User: How can a small helical binder grip a surface that mixes acidic side chains, exposed backbone and oily patches, much of it on loops? The target is 3-dehydroquinate dehydratase from Chloroflexota.

Target sequence: MKVQVIHGLGMDMRGIENIEIFGPMKLDEYNVRIREFADAVNIEVSIFHSNDQSEIINVLNQASELNYSGVLFNPAGFMQGFPEIGEAIKLMQIPVYELHSTNPVSRGRVSDLLKYCSGSITGFGVDGYRIGLSAIAHANKTQKP

Starting minibinder, 63 residues: NKKSIELEEKEEELIQEYRKEVRKLVRELQRATSEEEIKRIQEEIRELSSEFHEEKREIKKQA

In silico complex, binder last:
């Protein structure tokens, strides 16, 4: 079972900028925790970050073409104003789950991508990846003949 | 093969400048408090991305 984790616009600045909003955990620390969570449920993960929407779209398409079990996508700054990412998600043959470590709605930011996603996990910090990986693992077992 | 090396260096400079400019805009986006300011910064990021990919394509045509 293989899952694509995607970190979007500005995730490379976590733990460096705007710590009062997003907390002190750096992207490398997120990735260590994500790999630990994936190992706990016997999932192979690929982790990708880009601040460029074309690279995000390419990785989404690749995960779908390779028939991965799902995508955990924290769009961060890509959550609004980048409709081509939304169109790519709409065409996906595998589930995409939108993640945020905080609750962006409480800051007045509503995702343009969520209507195309299979679901979302917000406000659990890094533990959102454990929740998302567990959900994908469970859904795959219940759908597998 | 000197031309190929020069084009690779030009592309790398373009990529590094793009990354630098995007980070500046993302820093502002994360601090923005009004919907108008957020939309303006998002438009700037989209325009910067479009310009970057156009310039990158022009370099690749010369390779």
């Amino acid at each position: 079972m293989k899952v694509q984790v995607i970190h979007g616009l500005g995730m490379d600045m976590r733990g460096i900028e705007n710590i009062e909003i997003f907390g002190p955990m750096k992207l490398d620390e997120y990735n260590v925790r994500i790999r630990e969570f994936a190992d706990a449920v016997n999932i192979e993960v690929s982790i990708f970050h880009s601040n460029d929407q074309s690279e995000i779209i390419n990785v989404l398409n690749q995960a779908s073409e390779l028939n991965y079990s799902g995508v955990l996508f924290n769009p961060a700054g890509f959550m609004q104003g980048f409709p081509e990412i939304g169109e790519a998600i709409k065409l996906m043959q595998i589930p995409v789950y939108e993640l945020h470590s905080t609750n962006p709605v409480s800051r007045g930011r509503v995702s343009d991508l969520l209507k195309y996603c299979s679901g979302s996990i917000t406000g659990f910090g890094v533990d959102g990846y454990r929740i998302g990986l567990s959900a994908i693992a469970h859904a795959n077992k219940t759908q597998k003949p | 093969n000197k031309k190929s090396i020069e084009l690779e260096e030009k592309e790398e400079e373009l990529i590094q400048e793009y990354r630098k400019e995007v980070r500046k805009l993302v820093r502002e986006l994360q601090r923005a408090t009004s919907e108008e300011e957020i939309k303006r910064i998002q438009e700037e990021i989209r325009e910067l991305s479009s310009e970057f990919h156009e310039e990158k394509r022009e370099i690749k045509k010369q390779a």

Expert: Polar groups that lose water need new partners, while oily patches need a close fit. Everything said here about binding comes from computed structures and outcomes, with nothing measured. Each design mutates the best design so far, initially your starting sequence.

User: Does Arg31Glu/Arg46Gln strengthen or weaken the complex?

Expert: It is predicted to weaken it greatly, leaving no reliable binding mode. Arg31, on the binder's first helix, pairs with target Glu17, so a glutamate there may be repelled. Arg46, on the second, reaches target Gly81 and Phe82, perhaps too far for glutamine.

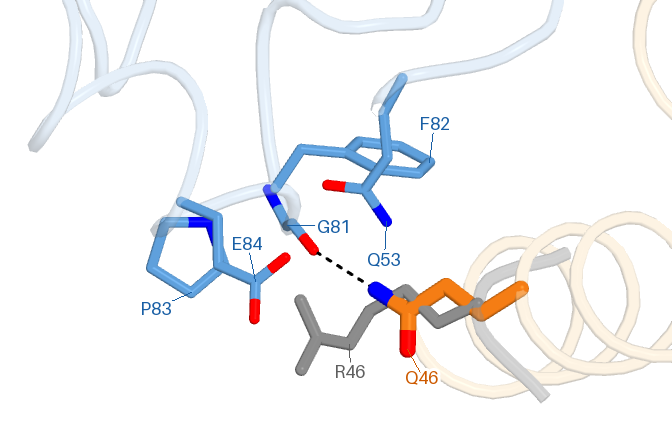
Arg46Gln near target Gly81 and Phe82, with the old side chain gray, the new one orange and target residues blue. Here and below, any dashes link polar atoms that lie close in one sampled model; the discussion ignores those that don't recur across predictions.

User: Is Ala32Arg/His53Tyr a help or a hindrance?

Expert: A major predicted hindrance, with the binder's placement uncertain. The backbone of Ala32, in the binder's loop, hydrogen-bonds to target Arg109, and second-helix His53 bonds to target Asp52. Larger side chains may crowd either spot.

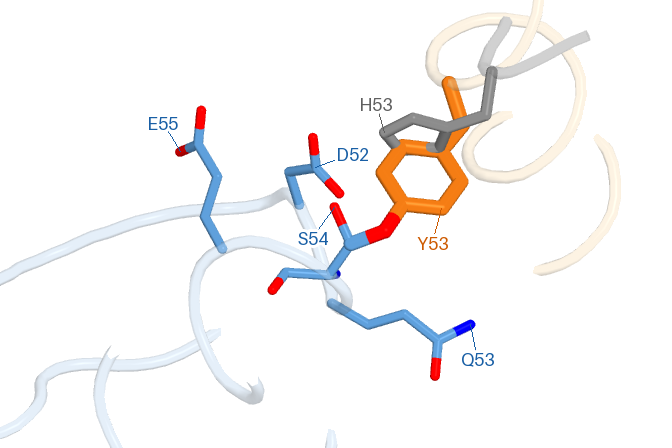
His53Tyr beside target Asp52 and Ser54.

User: Is Tyr18Phe/Ile38Asn harmful or helpful?

Expert: Very harmful in the prediction, which finds no convincing complex. First-helix Tyr18 loses the hydroxyl that can bond to target Asp52, while second-helix Ile38, lying against target Arg109, turns polar. Either could be responsible.

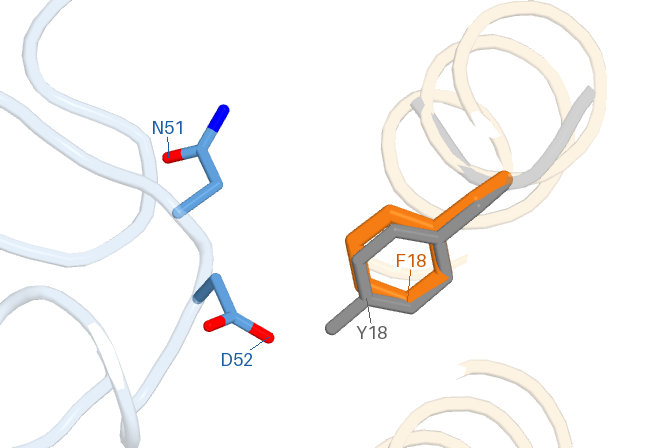
Tyr18Phe overlaid on the earlier design's pose, near target Asn51 and Asp52.

User: Does Arg23Tyr/Ile38Val strengthen or weaken binding?

Expert: Predicted binding is far weaker, with no dependable pose. Tyrosine cannot replace the salt bridge from first-helix Arg23 to target Asp12, and valine offers target Arg109 less surface.

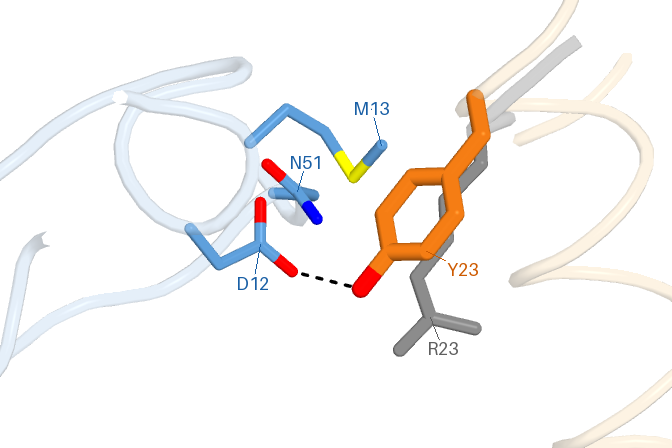
Arg23Tyr near target Asp12 and Met13.

User: What is your verdict on Arg23His/Gln30Asn/Ile38His/Ile45Tyr?

Expert: A predicted hindrance. All the new side chains find target partners: His23 hydrogen-bonds to Asp12, Asn30 to Asn18, His38 to Gln80 and Arg109, and Tyr45 to the Asn51 backbone. However, binder positions 23 and 31 lose their salt bridges and Tyr18 releases target Asp52, which may outweigh the gains.

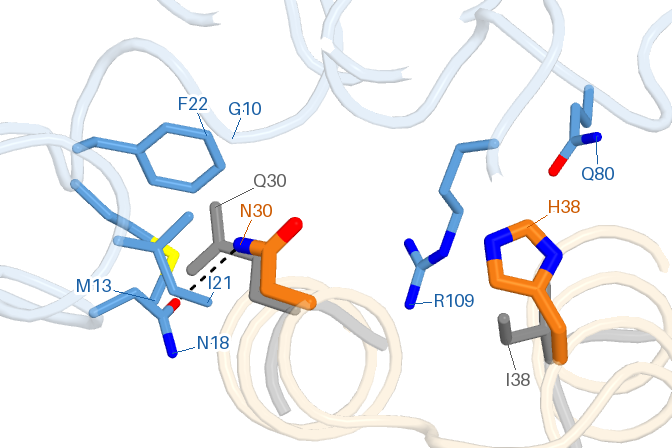
Gln30Asn/Ile38His with target Asn18, Phe22, Gln80 and Arg109.

User: Does Tyr18Trp/Leu29Ala harm or help?

Expert: It harms the modelled complex badly, leaving its arrangement unresolved. Tryptophan may be too bulky beside target Asp52. First-helix Leu29 bonds to target Arg109 through its backbone, which alanine retains, so that contact does not explain the loss.

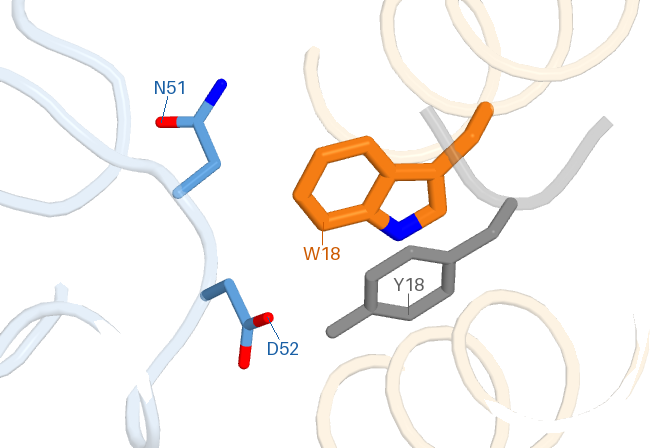
Tyr18Trp beside target Asn51 and Asp52.

User: Is the complex stronger or weaker with Ile38Asp/Ile45Gln?

Expert: Much weaker by prediction, with no trustworthy pose. Ile38 rests on target Arg109, and second-helix Ile45 covers target Leu9 and Phe82. Aspartate could in principle pair with arginine, but making both positions polar probably sacrifices hydrophobic packing.

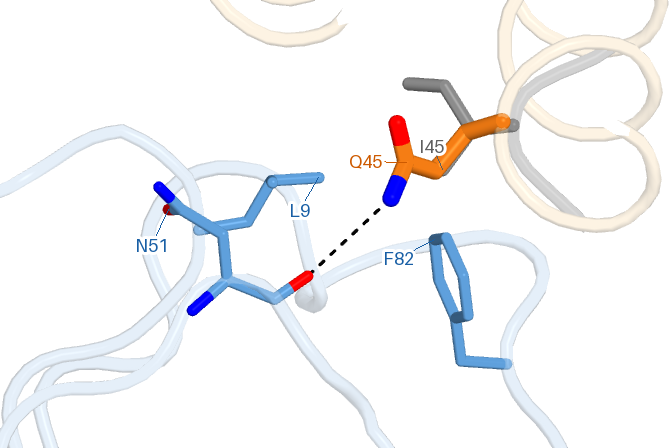
Ile45Gln near target Leu9 and Phe82.

User: Would Tyr18Glu/Arg27Ile/Ile38Val/Arg46Phe help or hinder?

Expert: It is expected to hinder severely, and the binder cannot be placed reliably. Glu18 would put a negative charge near target Asp52, while first-helix Ile27 cannot keep arginine's salt bridge to target Glu17. Their effects cannot be separated from the other mutations.

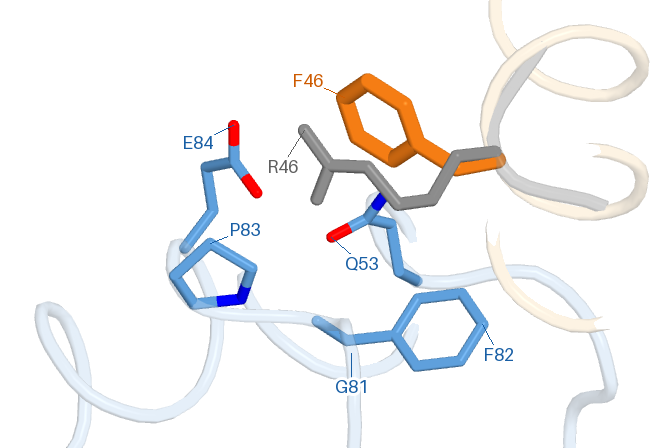
Arg46Phe overlaid on the earlier design's pose, near target Gly81 and Phe82.

User: Is Tyr18Phe/Leu29Val harmful or helpful?

Expert: Very harmful, as computed, with no clear binding mode. The Tyr18 hydroxyl goes again, and valine suits a helix less well than leucine. Phe18 has another mutation alongside it each time, so its own effect remains unknown.

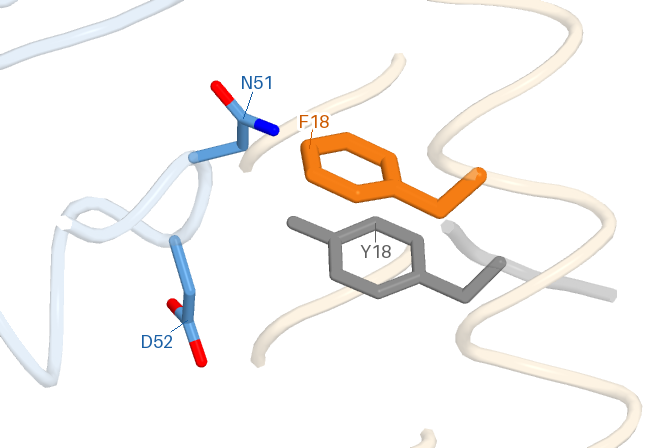
Tyr18Phe beside target Asn51 and Asp52.

User: Does Gln30Asn/Ile38Leu strengthen or weaken the complex?

Expert: It strengthens the predicted complex and replaces the start as the best design so far. First-helix Asn30 keeps glutamine's contacts with target Asn18 and Phe22 and adds packing against Asn18, while Leu38 still rests on target Arg109. The shorter amide may let the helix sit closer, since Leu29 now meets target Gly77. Elsewhere, Arg23 switches from target Asp12 to Glu17, Arg31 loses its salt bridge, and Tyr18 loses its bond to target Asp52.

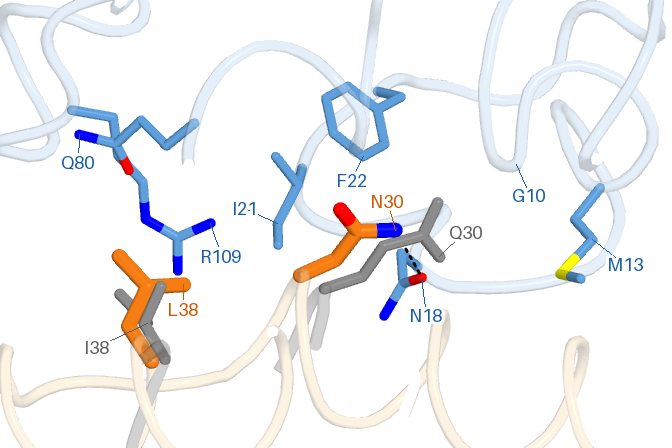
Gln30Asn/Ile38Leu with target Asn18, Phe22 and Arg109.

User: Is His53Arg/Ala63Asn a help, a hindrance or neither?

Expert: A predicted help, and both mutations carry forward. Arg53 turns a hydrogen bond to target Asp52 into a salt bridge and also lies against target Ser54, though Gln42 and Ile45 lose some packing. The binder's terminal residue has no lasting target contact before or after, so arginine is the likelier cause.

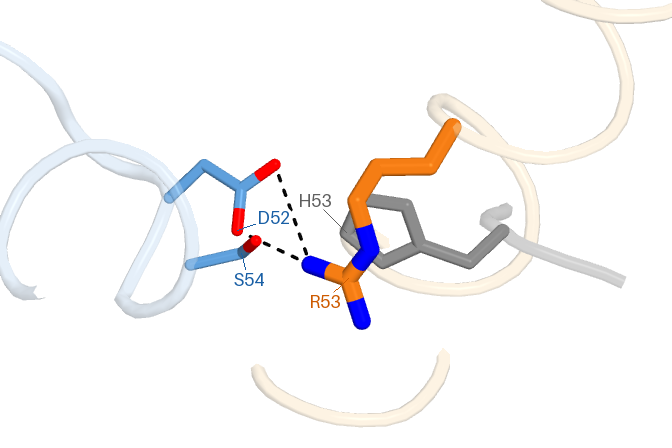
His53Arg beside target Asp52 and Ser54.

User: Is Glu11Leu/Ser49His harmful or helpful?

Expert: Harmful, in the prediction. First-helix position 11 stays out of the interface. Second-helix Ser49 only grazes the target, whereas His49 hydrogen-bonds to target Asp52. Arg53 loses its packing there, suggesting that the binder's side chains compete for space.

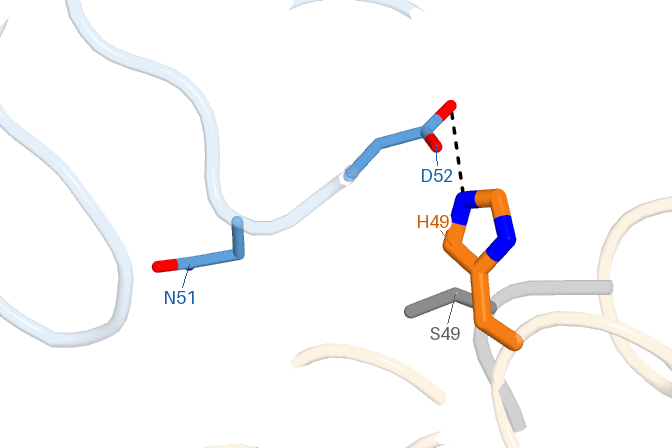
Ser49His near target Asn51 and Asp52.

User: Does Val26Ala/Asn30Phe tighten or loosen binding?

Expert: It loosens predicted binding. Phe30 spreads across target Gly10, Asn18, Phe22, Ala76 and Gly77 but gives up the hydrogen bond to Asn18. On the same helix, Ala26 keeps target Leu9 and loses Gly10. The broader contact may not repay the lost bond and smaller side chain.

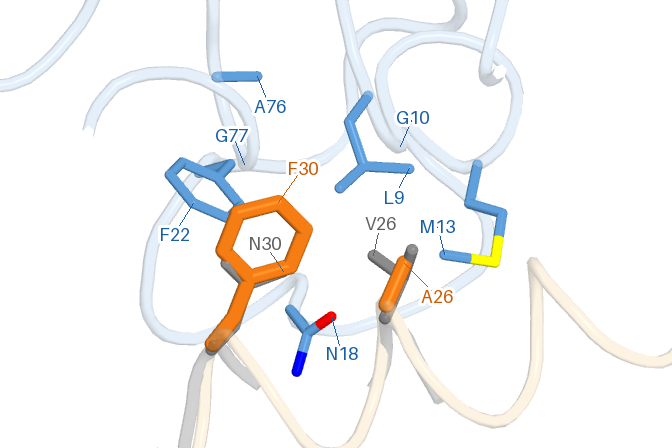
Val26Ala/Asn30Phe among target Leu9, Asn18, Phe22 and Gly77.

User: What is your verdict on Tyr18Phe/Leu38Tyr/Gln42Tyr/Arg53Phe?

Expert: A large predicted hindrance, with no credible docking. Phe53 cannot form the salt bridge to target Asp52. The second helix's new tyrosines may also crowd target Arg109 and Gln80, where leucine and glutamine fit.

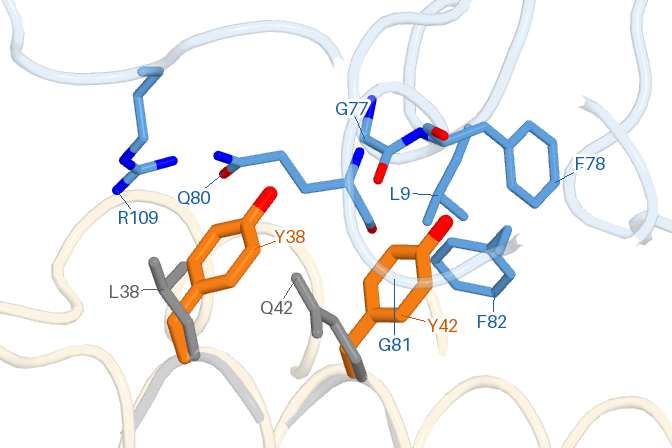
Leu38Tyr/Gln42Tyr overlaid on the earlier design's pose, near target Gln80, Phe82 and Arg109.

User: Does Arg23Gly/Arg27Leu harm or help?

Expert: It does great harm to modelled binding. Both arginines form salt bridges with target Glu17, and their replacements hardly reach the target. Lost charge pairing is a likely cause, and glycine may also destabilize the helix.

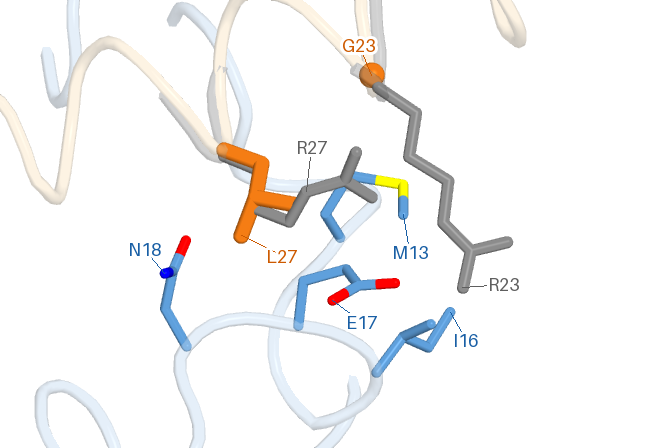
Arg23Gly/Arg27Leu near target Met13, Glu17 and Asn18.

User: Does Ile15Lys/Tyr18Phe/Arg19Asp/Gln42Ile strengthen or weaken the complex?

Expert: It is predicted to strengthen it, and becomes the best design so far. First-helix positions with little previous contact join in: Lys15 pairs with target Glu55, and Asp19 hydrogen-bonds to target Asn51. Phe18 trades a bond to the target's Asn51 backbone for packing against Asn51 and Asp52. Ile42 likewise trades a bond to the target's Gln80 backbone for packing along Gln80, Gly81 and Phe82. Arg46 gains a salt bridge to target Glu84, and Arg23 returns to target Asp12. No single mutation can take the credit.

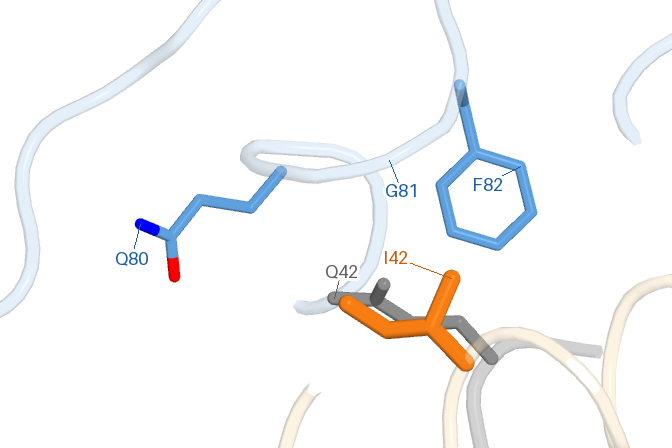
Gln42Ile against target Gln80, Gly81 and Phe82.

User: Is Phe18Tyr/Leu29Gly/Leu38Ile/Ile42Arg a help or a hindrance?

Expert: A hindrance, by prediction. Arg42 hydrogen-bonds to target Gln80 but leaves Gly81 and Phe82, and Gly29 keeps its backbone bond while losing target Gly77. Tyr18 regains its bond to target Asn51, and Ile38 still meets target Arg109. Reduced nonpolar packing plausibly explains the decline.

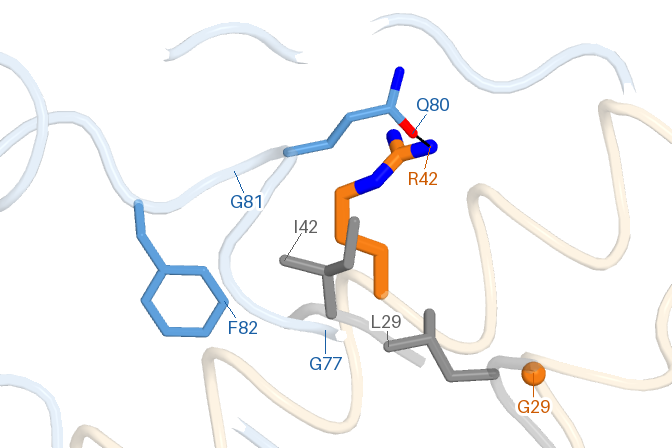
Leu29Gly/Ile42Arg near target Gly77, Gln80 and Phe82.

User: Is Asp19Arg/Arg27Gln/Ile45Leu/Arg46Ser harmful or helpful?

Expert: Harmful to computed binding. Arg19 loses the bond to target Asn51, and Gln27 reduces the salt bridge with target Glu17 to a hydrogen bond. Leu45 and Ser46 both leave target Phe82, and serine cannot pair with target Glu84 as arginine does. These losses probably add up.

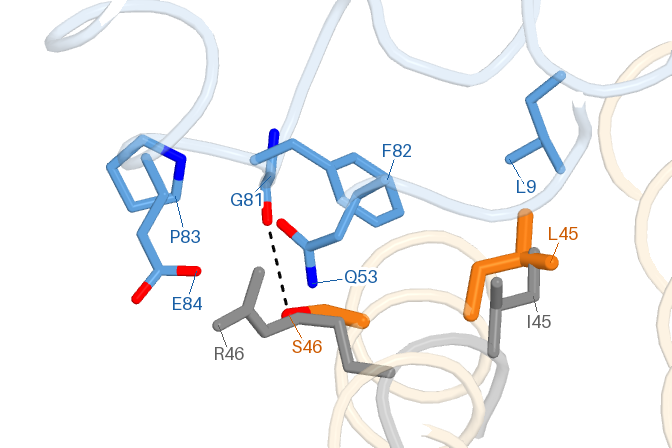
Ile45Leu/Arg46Ser near target Leu9, Phe82 and Glu84.

User: Which design is best overall?

Expert: The one carrying Ile15Lys/Tyr18Phe/Arg19Asp/Gln30Asn/Ile38Leu/Gln42Ile/His53Arg/Ala63Asn, which is predicted to bind far better than the start.

Its sequence: NKKSIELEEKEEELKQEFDKEVRKLVRELNRATSEEELKRIIEEIRELSSEFREEKREIKKQN

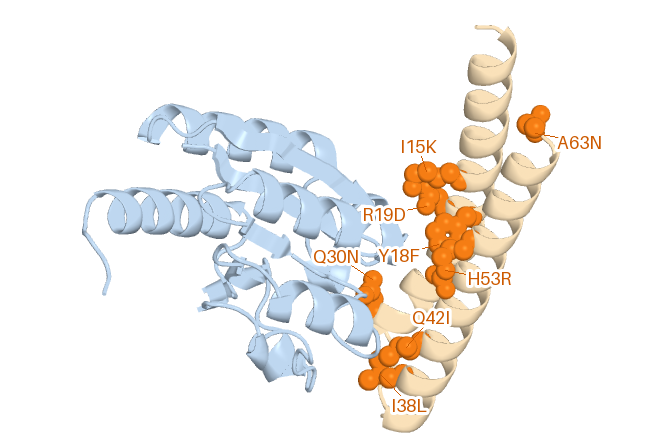
The whole final complex, with the target pale blue, the binder pale orange and side chains that differ from the start as orange spheres.

User: What does this target want from a binder?

Expert: The predictions favor a nonpolar center of moderately sized side chains. Binder Val26, Ile42 and Ile45 cover the target's Leu9, Met13 and Phe82 region, Leu29 meets target Gly77, and Leu38 rests on target Arg109, which also bonds to the binder's backbone at 29 and 32. Phe18 and Val22 lie against target Asn51. Short polar residues supply hydrogen bonds, Asp19 to target Asn51 and Asn30 to target Asn18.

Around that center, they favor positive charges: binder Lys15, Arg23, Arg27, Arg31, Arg46 and Lys56 face target Glu55, Asp12, Glu17, Glu20, Glu84 and Asp52, respectively. Arg53 arrives with an improvement, although its salt bridge is absent from the final model.

Because the mutations come in groups, the warnings are inferences. The predictions disfavor removing the arginines that face target acids, making positions 38, 42 or 45 polar, shrinking Val26 or Leu29, and putting aromatic rings at 30, 38 or 42.